# Reading an antibody interface through its substitutions

The target is a glycoside hydrolase family 13 domain protein from Verrucomicrobiota.

Target sequence, possibly a single domain: MAKQTEIPKKQAFRFTDPSAQSVQLVGDFTEWQKQAIPMHKGTGGVWTASVDLKPGMHHYLFIVDGEWCDDPECTLRVPNAYGGQNMVRKVV

Starting antibody Fv, numbered sequentially along each chain: VH: QVQLQQSAAELARPGASVKMSCKASGYTFRSSISHWIKQRPGQGLEWIGYIDLINGQTEYNQKFRDKTTLTADKSSSTAYMQLSSLTSEDSAVYYCARPYSNSVWFAYWGQGTLVTVSA VL: QAVVTQESALTTSPGETVTLTCRSSTGAVTEGHAANWVQEKPDHLFTGLIGGMGRRLPGVPARFSGSLIGDKAALTITGAQTEDEAIYFCALADSSQAVFGGGTKLTVL

A model of the two together, with the target as the first chain:
Amino acid sequence: MAKQTEIPKKQAFRFTDPSAQSVQLVGDFTEWQKQAIPMHKGTGGVWTASVDLKPGMHHYLFIVDGEWCDDPECTLRVPNAYGGQNMVRKVV
Amino acid sequence: QVQLQQSAAELARPGASVKMSCKASGYTFRSSISHWIKQRPGQGLEWIGYIDLINGQTEYNQKFRDKTTLTADKSSSTAYMQLSSLTSEDSAVYYCARPYSNSVWFAYWGQGTLVTVSA
Amino acid sequence: QAVVTQESALTTSPGETVTLTCRSSTGAVTEGHAANWVQEKPDHLFTGLIGGMGRRLPGVPARFSGSLIGDKAALTITGAQTEDEAIYFCALADSSQAVFGGGTKLTVL
């Protein structure tokens, strides 16, 4: 069984909003808004981005037209220190 | 336009329980949190807690943890709050509030549910 | 848990600029406290104004602004109007929770 503790794995993120003009992926791995990753709008208003993440737990959110938004497809969530919640991506 | 419709006023006896509802319509998916707030006359607002309609996760103000139970029905966009073991201290108006986004917590408010506890 | 403190009452006049403040018992208010401001009008009509310290909700008049002033969150009404007479509550993040202040009754004469 191969160990994956240090090797980043490509992780796909998606957010569906046909009316949005911009969507950015932000998280602990982007220093939140500092290195936000622009997502690309595809067919049906499905925004996507890919990022290499090491195994472990990664906290994230989307910025949709300037507003900090949950990922509605993410059920693993933790409270943040700002009165809201962070989404959690587990990379194995 | 977001609208929050709360259930009708409740008249209850000490020791009873009441369960109230808050149905959202027209809301966005910027956040799935439903907040609950208590207002007694002359005491301002007290945050009770919230429930996440997607996964049922709750956060409670410690003061209310043994008093309140928050539940939700995601498919109808309805949050519920049950108050148990009622006393006169529970007589208040109870509001639900929904966020605009992760950092804008109390954007939209229901009209309130009046709970009156009397012997 | 933090105690959040607001002025109990303020009086202003139409056209004046008035600033309401919101402080925390645990120390200086910072951007991370994500101050939220809510207006209560008669009878129990609550409307969100501002969150995330300075983000104004769509539809809220531009005369309302949120900011940090010194060690407090502040709500400034630039050019107050008679319909702004209301009770204003702030709320601050405290770990994973929200804490309301006692509210400020604003009178516009």

Nothing here is measured: structures and binding outcomes alike are computational predictions.

## Heavy-chain loops and CDR-L2

What happens when heavy-chain F29I/I54F/N102H changes all three heavy-chain CDRs at once?

Result: Predicted affinity is far lower than for the starting design, which remains our reference. In that design, heavy-chain N102 lies against target L61 and W68 and hydrogen-bonds to W68, D70, N80 and Q85. Heavy-chain I54 rests on target P72, T75 and R77, while heavy-chain F29 only grazes target D70. The variant cannot be placed reliably. Larger rings at 54 and 102 may not fit, but no substitution can be blamed individually.

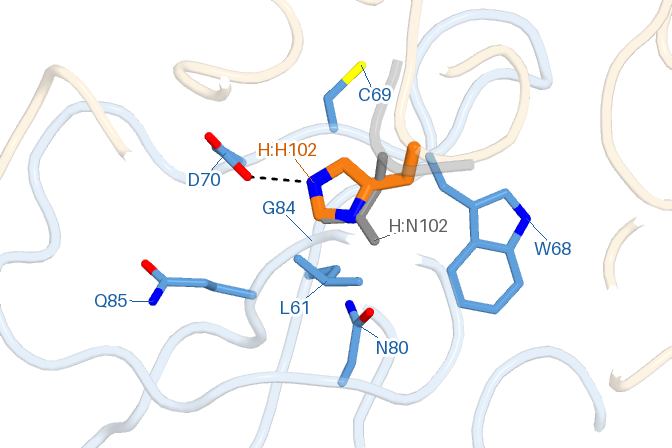
Heavy-chain N102H, with the old side chain gray, the new one orange, and target residues including W68, D70 and N80 blue. Each close-up shows one of several predicted models, with close polar atoms joined by dashes; the text counts only contacts that most of the models share.

How does light-chain R55I, a hydrophobic replacement in CDR-L2, fare?

Result: It comes out far behind in the prediction. The arginine lies along target E67, forms a salt bridge with it and hydrogen-bonds to the backbone of target G66. An isoleucine side chain can make neither polar interaction, which may explain why no dependable binding arrangement emerges.

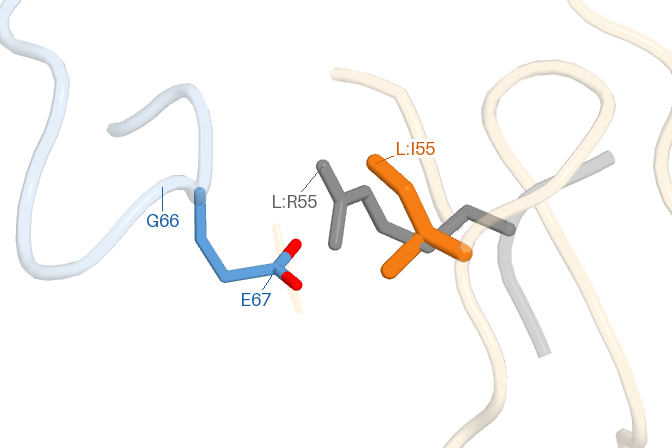
Light-chain R55I beside target G66 and E67.

And what of heavy-chain Y50D, which trades a ring for a short acid in CDR-H2?

Result: Predicted affinity is much lower. The tyrosine only brushes target P79, G84 and Q85, yet with aspartate, which holds no lasting contact, the antibody shifts. Heavy-chain S103 gains a hydrogen bond to target E67, but heavy-chain I33, N55 and E59 lose their contacts with target Q85, T75 and P79, respectively. The ring probably supports the surrounding binding surface.

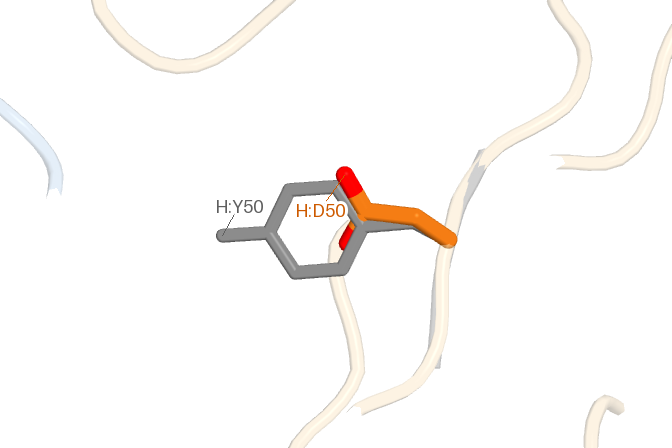
Heavy-chain Y50D, with the old binder overlaid on the new pose.

Suppose we make light-chain R55K/A93G/S96G, with lysine in CDR-L2 and two glycines in CDR-L3?

Result: The prediction puts this variant far behind. The original residues touch target G66 and E67 (position 55), Y82 (93) and P79 (96); the new ones yield no trustworthy complex. Lysine keeps the charge but lacks arginine's broad hydrogen-bonding group, while glycines remove packing surface and may loosen the loop. Either effect could contribute.

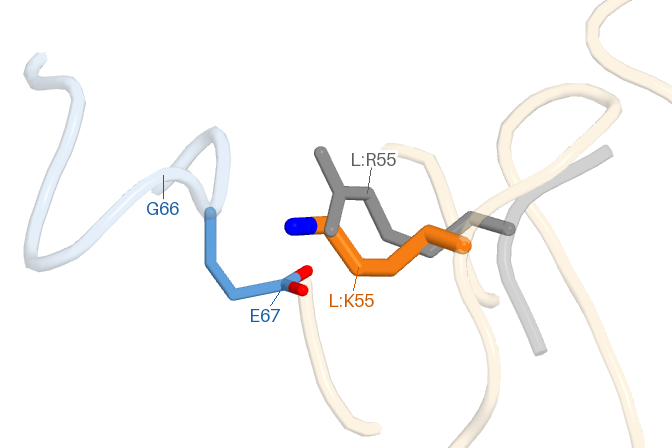
Light-chain R55K with target G66 and E67.

## CDR-L3, CDR-H2 and CDR-H1

What does light-chain S95N, a somewhat larger polar residue in CDR-L3, do?

Result: Predicted affinity is about the same, so the reference keeps serine. That serine only skims target N80 through G83, and asparagine finds no steady partner. There seems to be little to lose here, and the amide adds nothing evident.

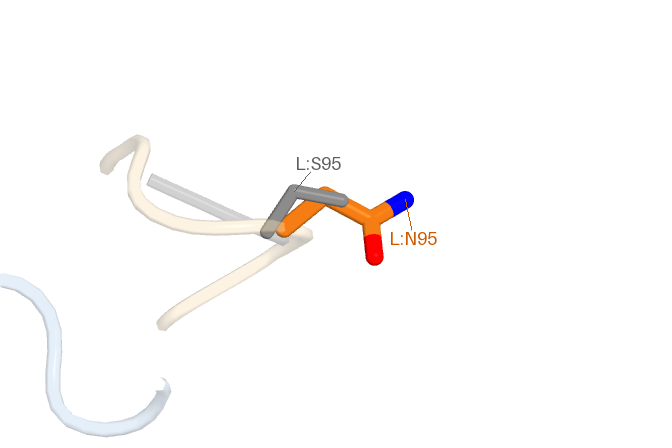
A close view of light-chain S95N.

Where does heavy-chain I54P, in CDR-H2, leave us?

Result: Far behind the reference in the prediction. Isoleucine's branched hydrocarbon suits the patch formed by target P72, T75 and R77. Proline is also nonpolar, but it reaches less far and constrains the backbone. Lost packing or a distorted loop is plausible, though the modelled complex is too uncertain to say which.

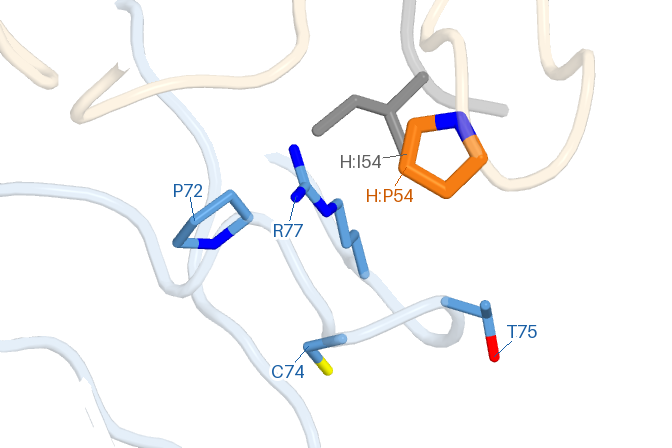
Heavy-chain I54P near target P72, C74, T75 and R77.

What follows from moving a side-chain branch, as heavy-chain I33L does in CDR-H1?

Result: Predicted affinity is higher, and this variant becomes the reference. Both isomers sit against target Q85. Elsewhere, heavy-chain Q57 gains a hydrogen bond to the backbone of target R77, and heavy-chain S101 stops packing against target E67. Leucine may help indirectly, by letting the neighboring loop settle differently.

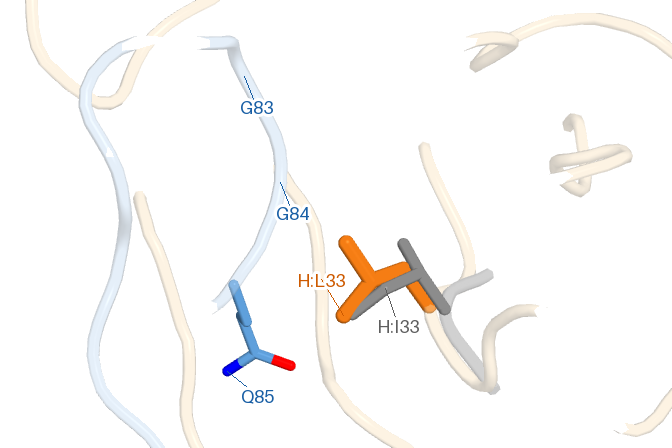
Heavy-chain I33L with target G83, G84 and Q85.

## Along the target from R77 to Q85

How does light-chain A93G in CDR-L3 fare on its own?

Result: It comes out behind in the prediction. Alanine's methyl group presses against target Y82, whereas glycine barely reaches A81 and Y82. Light-chain S96 also loses its contact with target P79. Even one methyl appears useful beside this aromatic ring, through packing or by steadying the loop.

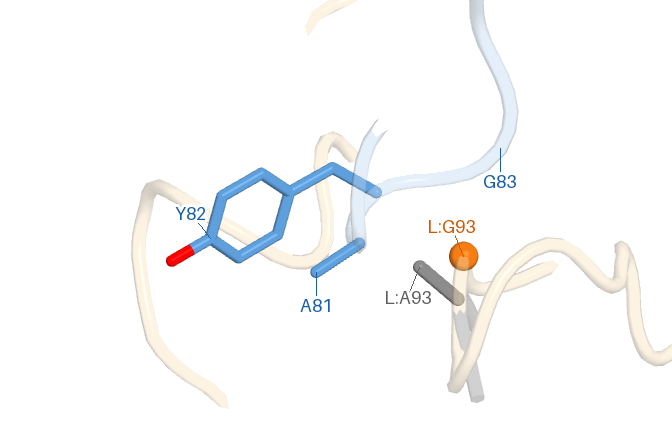
Light-chain A93G beside target A81, Y82 and G83.

What if heavy-chain Q57N shortens a CDR-H2 amide by one carbon?

Result: The variant comes out ahead in the prediction, and Q57N joins I33L in the reference. Asparagine preserves glutamine's hydrogen bond to the backbone of target R77, and heavy-chain Y50 now packs against target Q85. The shorter side chain may allow a closer fit while giving up less flexibility on binding.

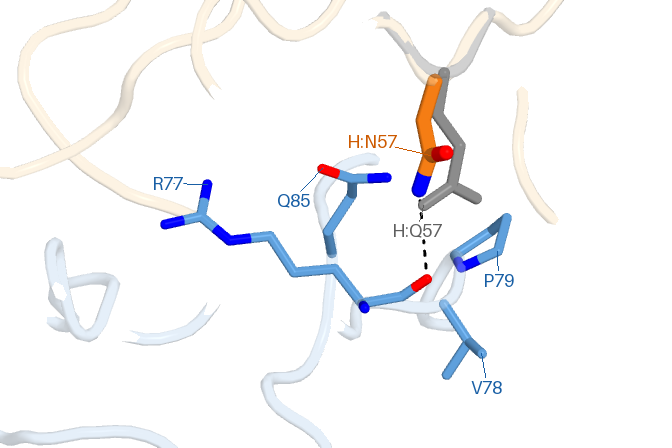
Heavy-chain Q57N with target R77, V78, P79 and Q85.

What is the effect of adding a hydroxyl in CDR-L1 through light-chain A34S?

Result: Predicted affinity is far lower. Alanine and serine both touch target Y82 only lightly, but heavy-chain W105 loses its hydrogen bond to the Y82 backbone. A new salt bridge between heavy-chain R30 and target D17 evidently does not compensate. Perhaps a polar group here disturbs how Y82 sits between the two chains.

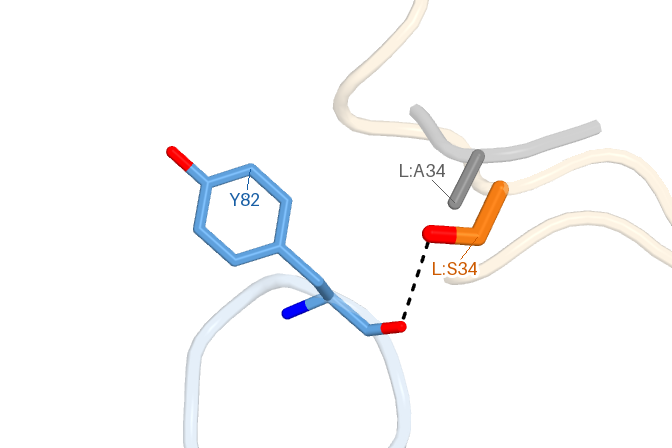
Light-chain A34S next to target Y82.

## Around CDR-H3 and the neighboring loops

How does CDR-H3 respond to heavy-chain S103P?

Result: The prediction is essentially level, and the reference is unchanged. Serine has no persistent target contact, and proline just grazes target W68, while heavy-chain S101 loses its hydrogen bond to target E67. Unlike heavy-chain position 54, this site seems to accommodate proline.

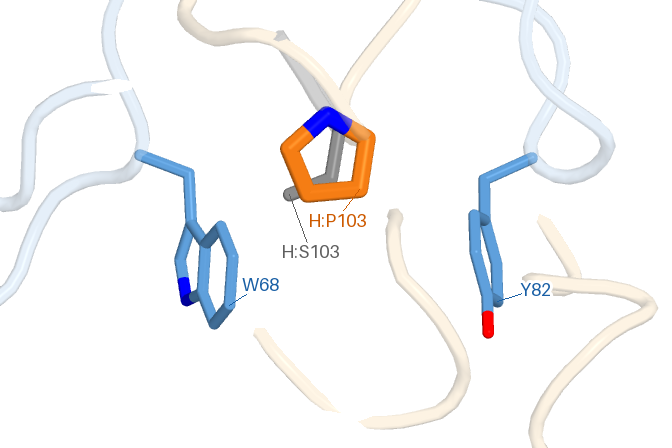
Heavy-chain S103P with target W68 and Y82.

What do we get from heavy-chain R30S plus light-chain G32D/S96P, spanning CDR-H1, CDR-L1 and CDR-L3?

Result: Lower predicted affinity. Heavy-chain R30 packs against target C69 and shares a backbone hydrogen bond with D70; serine keeps only a faint touch on D70. Light-chain D32 hydrogen-bonds to target Y82, which glycine merely brushes, and light-chain P96 retains the contact with target P79.

Elsewhere, packing on target Y82 passes from light-chain A93 to A34, and light-chain S95 bonds to the target N80 backbone. Heavy-chain Y50 and N57, however, lose their holds on target Q85 and R77. The losses seem to outweigh the gains, though we cannot assign them to one substitution.

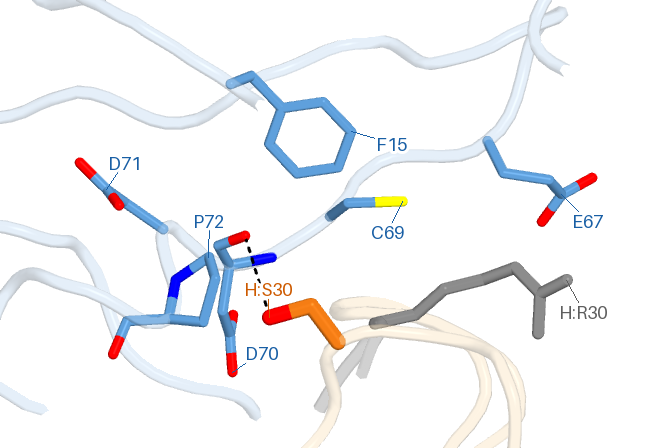
Heavy-chain R30S among target residues including C69, D70 and P72.

What about heavy-chain N55S/S103P with light-chain A98Q, spanning CDR-H2, CDR-H3 and CDR-L3?

Result: This combination comes out ahead in the prediction, and all three substitutions enter the reference. Heavy-chain position 55 exchanges a hydrogen bond to the target T75 backbone for packing against R77. Heavy-chain P103 now brushes target Y82, and light-chain Q98 brushes Y82 and G83, where their predecessors have no steady contact.

Heavy-chain S32 and Y50 gain hydrogen bonds to target D70 and Q85, respectively. Against that, heavy-chain D52 sits near the like-charged target D70, heavy-chain L33 loses target Q85, and heavy-chain N102 loses target L61 and D70. S103P alone is neutral, so the gain presumably needs at least one of its companions.

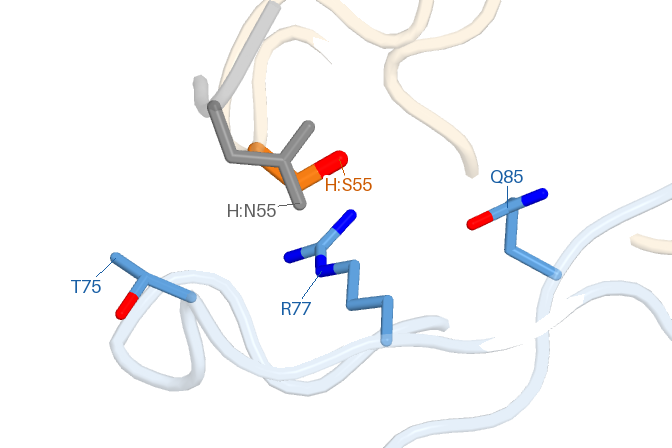
Heavy-chain N55S with target T75, R77 and Q85.

## The target's D70 loop and Y82 region

How does heavy-chain S32T/Y50H, in CDR-H1 and CDR-H2, fare together with light-chain Q98E in CDR-L3?

Result: Predicted affinity is lower. Threonine preserves serine's hydrogen bonds to target D70 and R77, and glutamate, like glutamine, only skims target Y82 and G83. Histidine gives up tyrosine's hydrogen bond and packing with target Q85. That is the most visible loss, but the added methyl or negative charge could matter too.

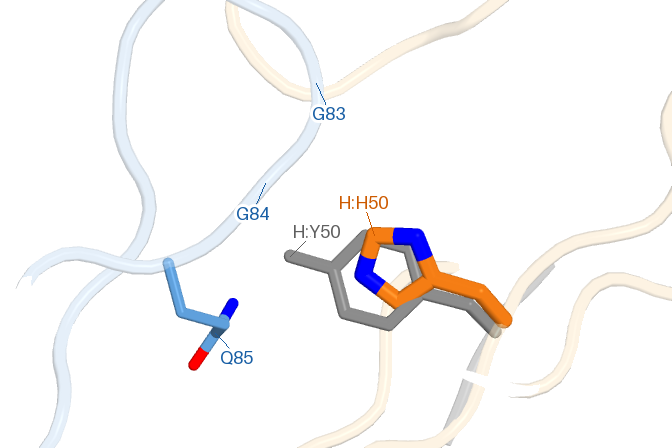
Heavy-chain Y50H beside target G83, G84 and Q85.

What happens when heavy-chain S31R puts a long, positive side chain into CDR-H1?

Result: The variant falls behind in the prediction. Serine lightly touches target D70, but arginine finds no stable partner despite that acidic neighbor, and the antibody moves. Heavy-chain F29 picks up target T16, and heavy-chain R30 picks up target D17 and V64. Meanwhile, heavy-chain R30 and S32 lose their hydrogen bonds to target D70, and S32 also loses target R77. The original network appears more valuable.

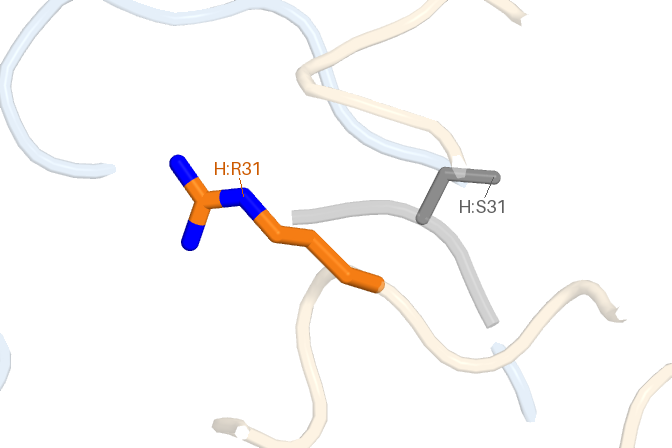
Heavy-chain S31R, with the old binder superimposed on the new pose.

And a large aromatic residue one position along, heavy-chain S32W?

Result: Predicted affinity hardly changes, and serine stays. The backbone hydrogen bond with target D70 survives, while the bond to target R77 gives way to packing against D70 and P72. The new surface contact may roughly repay the lost polar one.

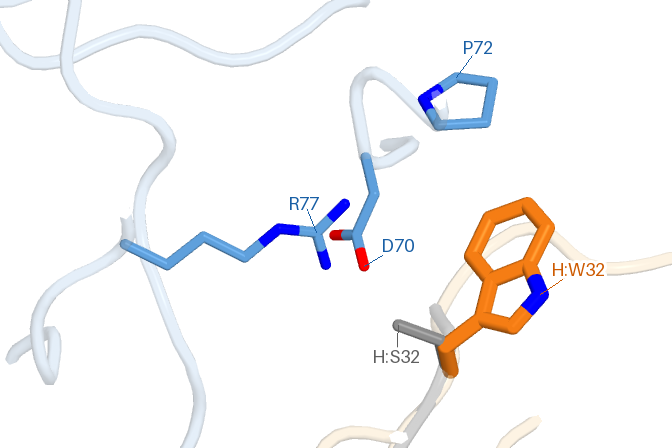
Heavy-chain S32W with target D70, P72 and R77.

What does light-chain Q98M, replacing an amide with a thioether in CDR-L3, change?

Result: It draws about level in the prediction and is not carried forward. Methionine packs against target G83, where glutamine only grazes Y82 and G83. The contacts do not explain why this closer fit brings no benefit.

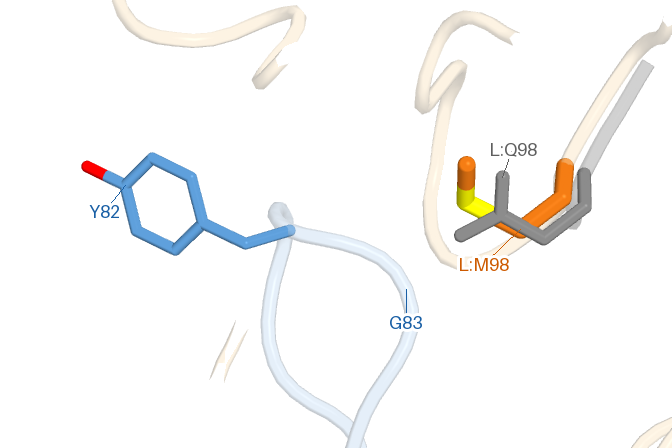
Light-chain Q98M near target Y82 and G83.

How does light-chain A34I, a larger hydrophobic residue in CDR-L1, compare?

Result: Predicted affinity is much the same, so the reference keeps alanine. In this reference alanine already packs against target Y82, and isoleucine does likewise. Set beside light-chain A34S, this suggests that nonpolar character matters more than size, although the two are compared with different references.

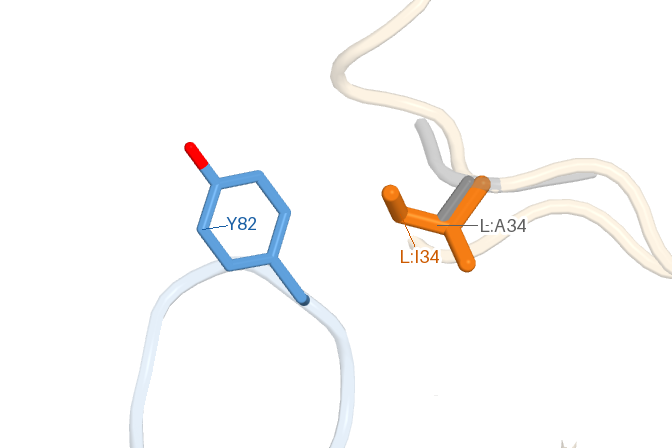
Light-chain A34I next to target Y82.

## The whole interface

The best design carries heavy-chain I33L/N55S/Q57N/S103P and light-chain A98Q. Its predicted affinity is far higher than the starting design's, and its interface is modelled with confidence.

Final sequence: VH: QVQLQQSAAELARPGASVKMSCKASGYTFRSSLSHWIKQRPGQGLEWIGYIDLISGNTEYNQKFRDKTTLTADKSSSTAYMQLSSLTSEDSAVYYCARPYSNPVWFAYWGQGTLVTVSA VL: QAVVTQESALTTSPGETVTLTCRSSTGAVTEGHAANWVQEKPDHLFTGLIGGMGRRLPGVPARFSGSLIGDKAALTITGAQTEDEAIYFCALADSSQQVFGGGTKLTVL

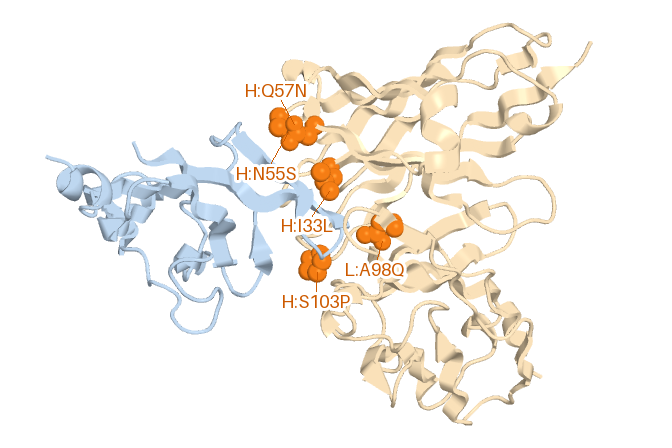
The final complex, with the target pale blue, the binder pale orange and side chains that differ from the start as orange spheres.

So what does this target want from a binder? Around target R77 and Q85, the predictions favor a closely fitted heavy-chain CDR-H2: acidic D52 for the salt bridge, hydrophobic I54 against target P72, T75 and R77, the short amide of N57, and Y50 to both pack and hydrogen-bond with Q85. They also prefer leucine to isoleucine at heavy-chain 33. Heavy-chain S55 and P103 and light-chain Q98 are favored only as a group.

Along target E67 to D70, the favored design uses backbone hydrogen bonds at heavy-chain R30, S32 and N102, with heavy-chain Y100 and S101 meeting E67. Target Y82 is predicted to prefer largely nonpolar neighbors: heavy-chain W105 and light-chain A34 and A93.

The predictions argue against aspartate at heavy-chain 50, proline at heavy-chain 54, arginine at heavy-chain 31, serine at light-chain 34 and glycine at light-chain 93. They also favor keeping light-chain R55, since isoleucine there is very costly in the starting design, even though this arginine is not among the final design's main contacts.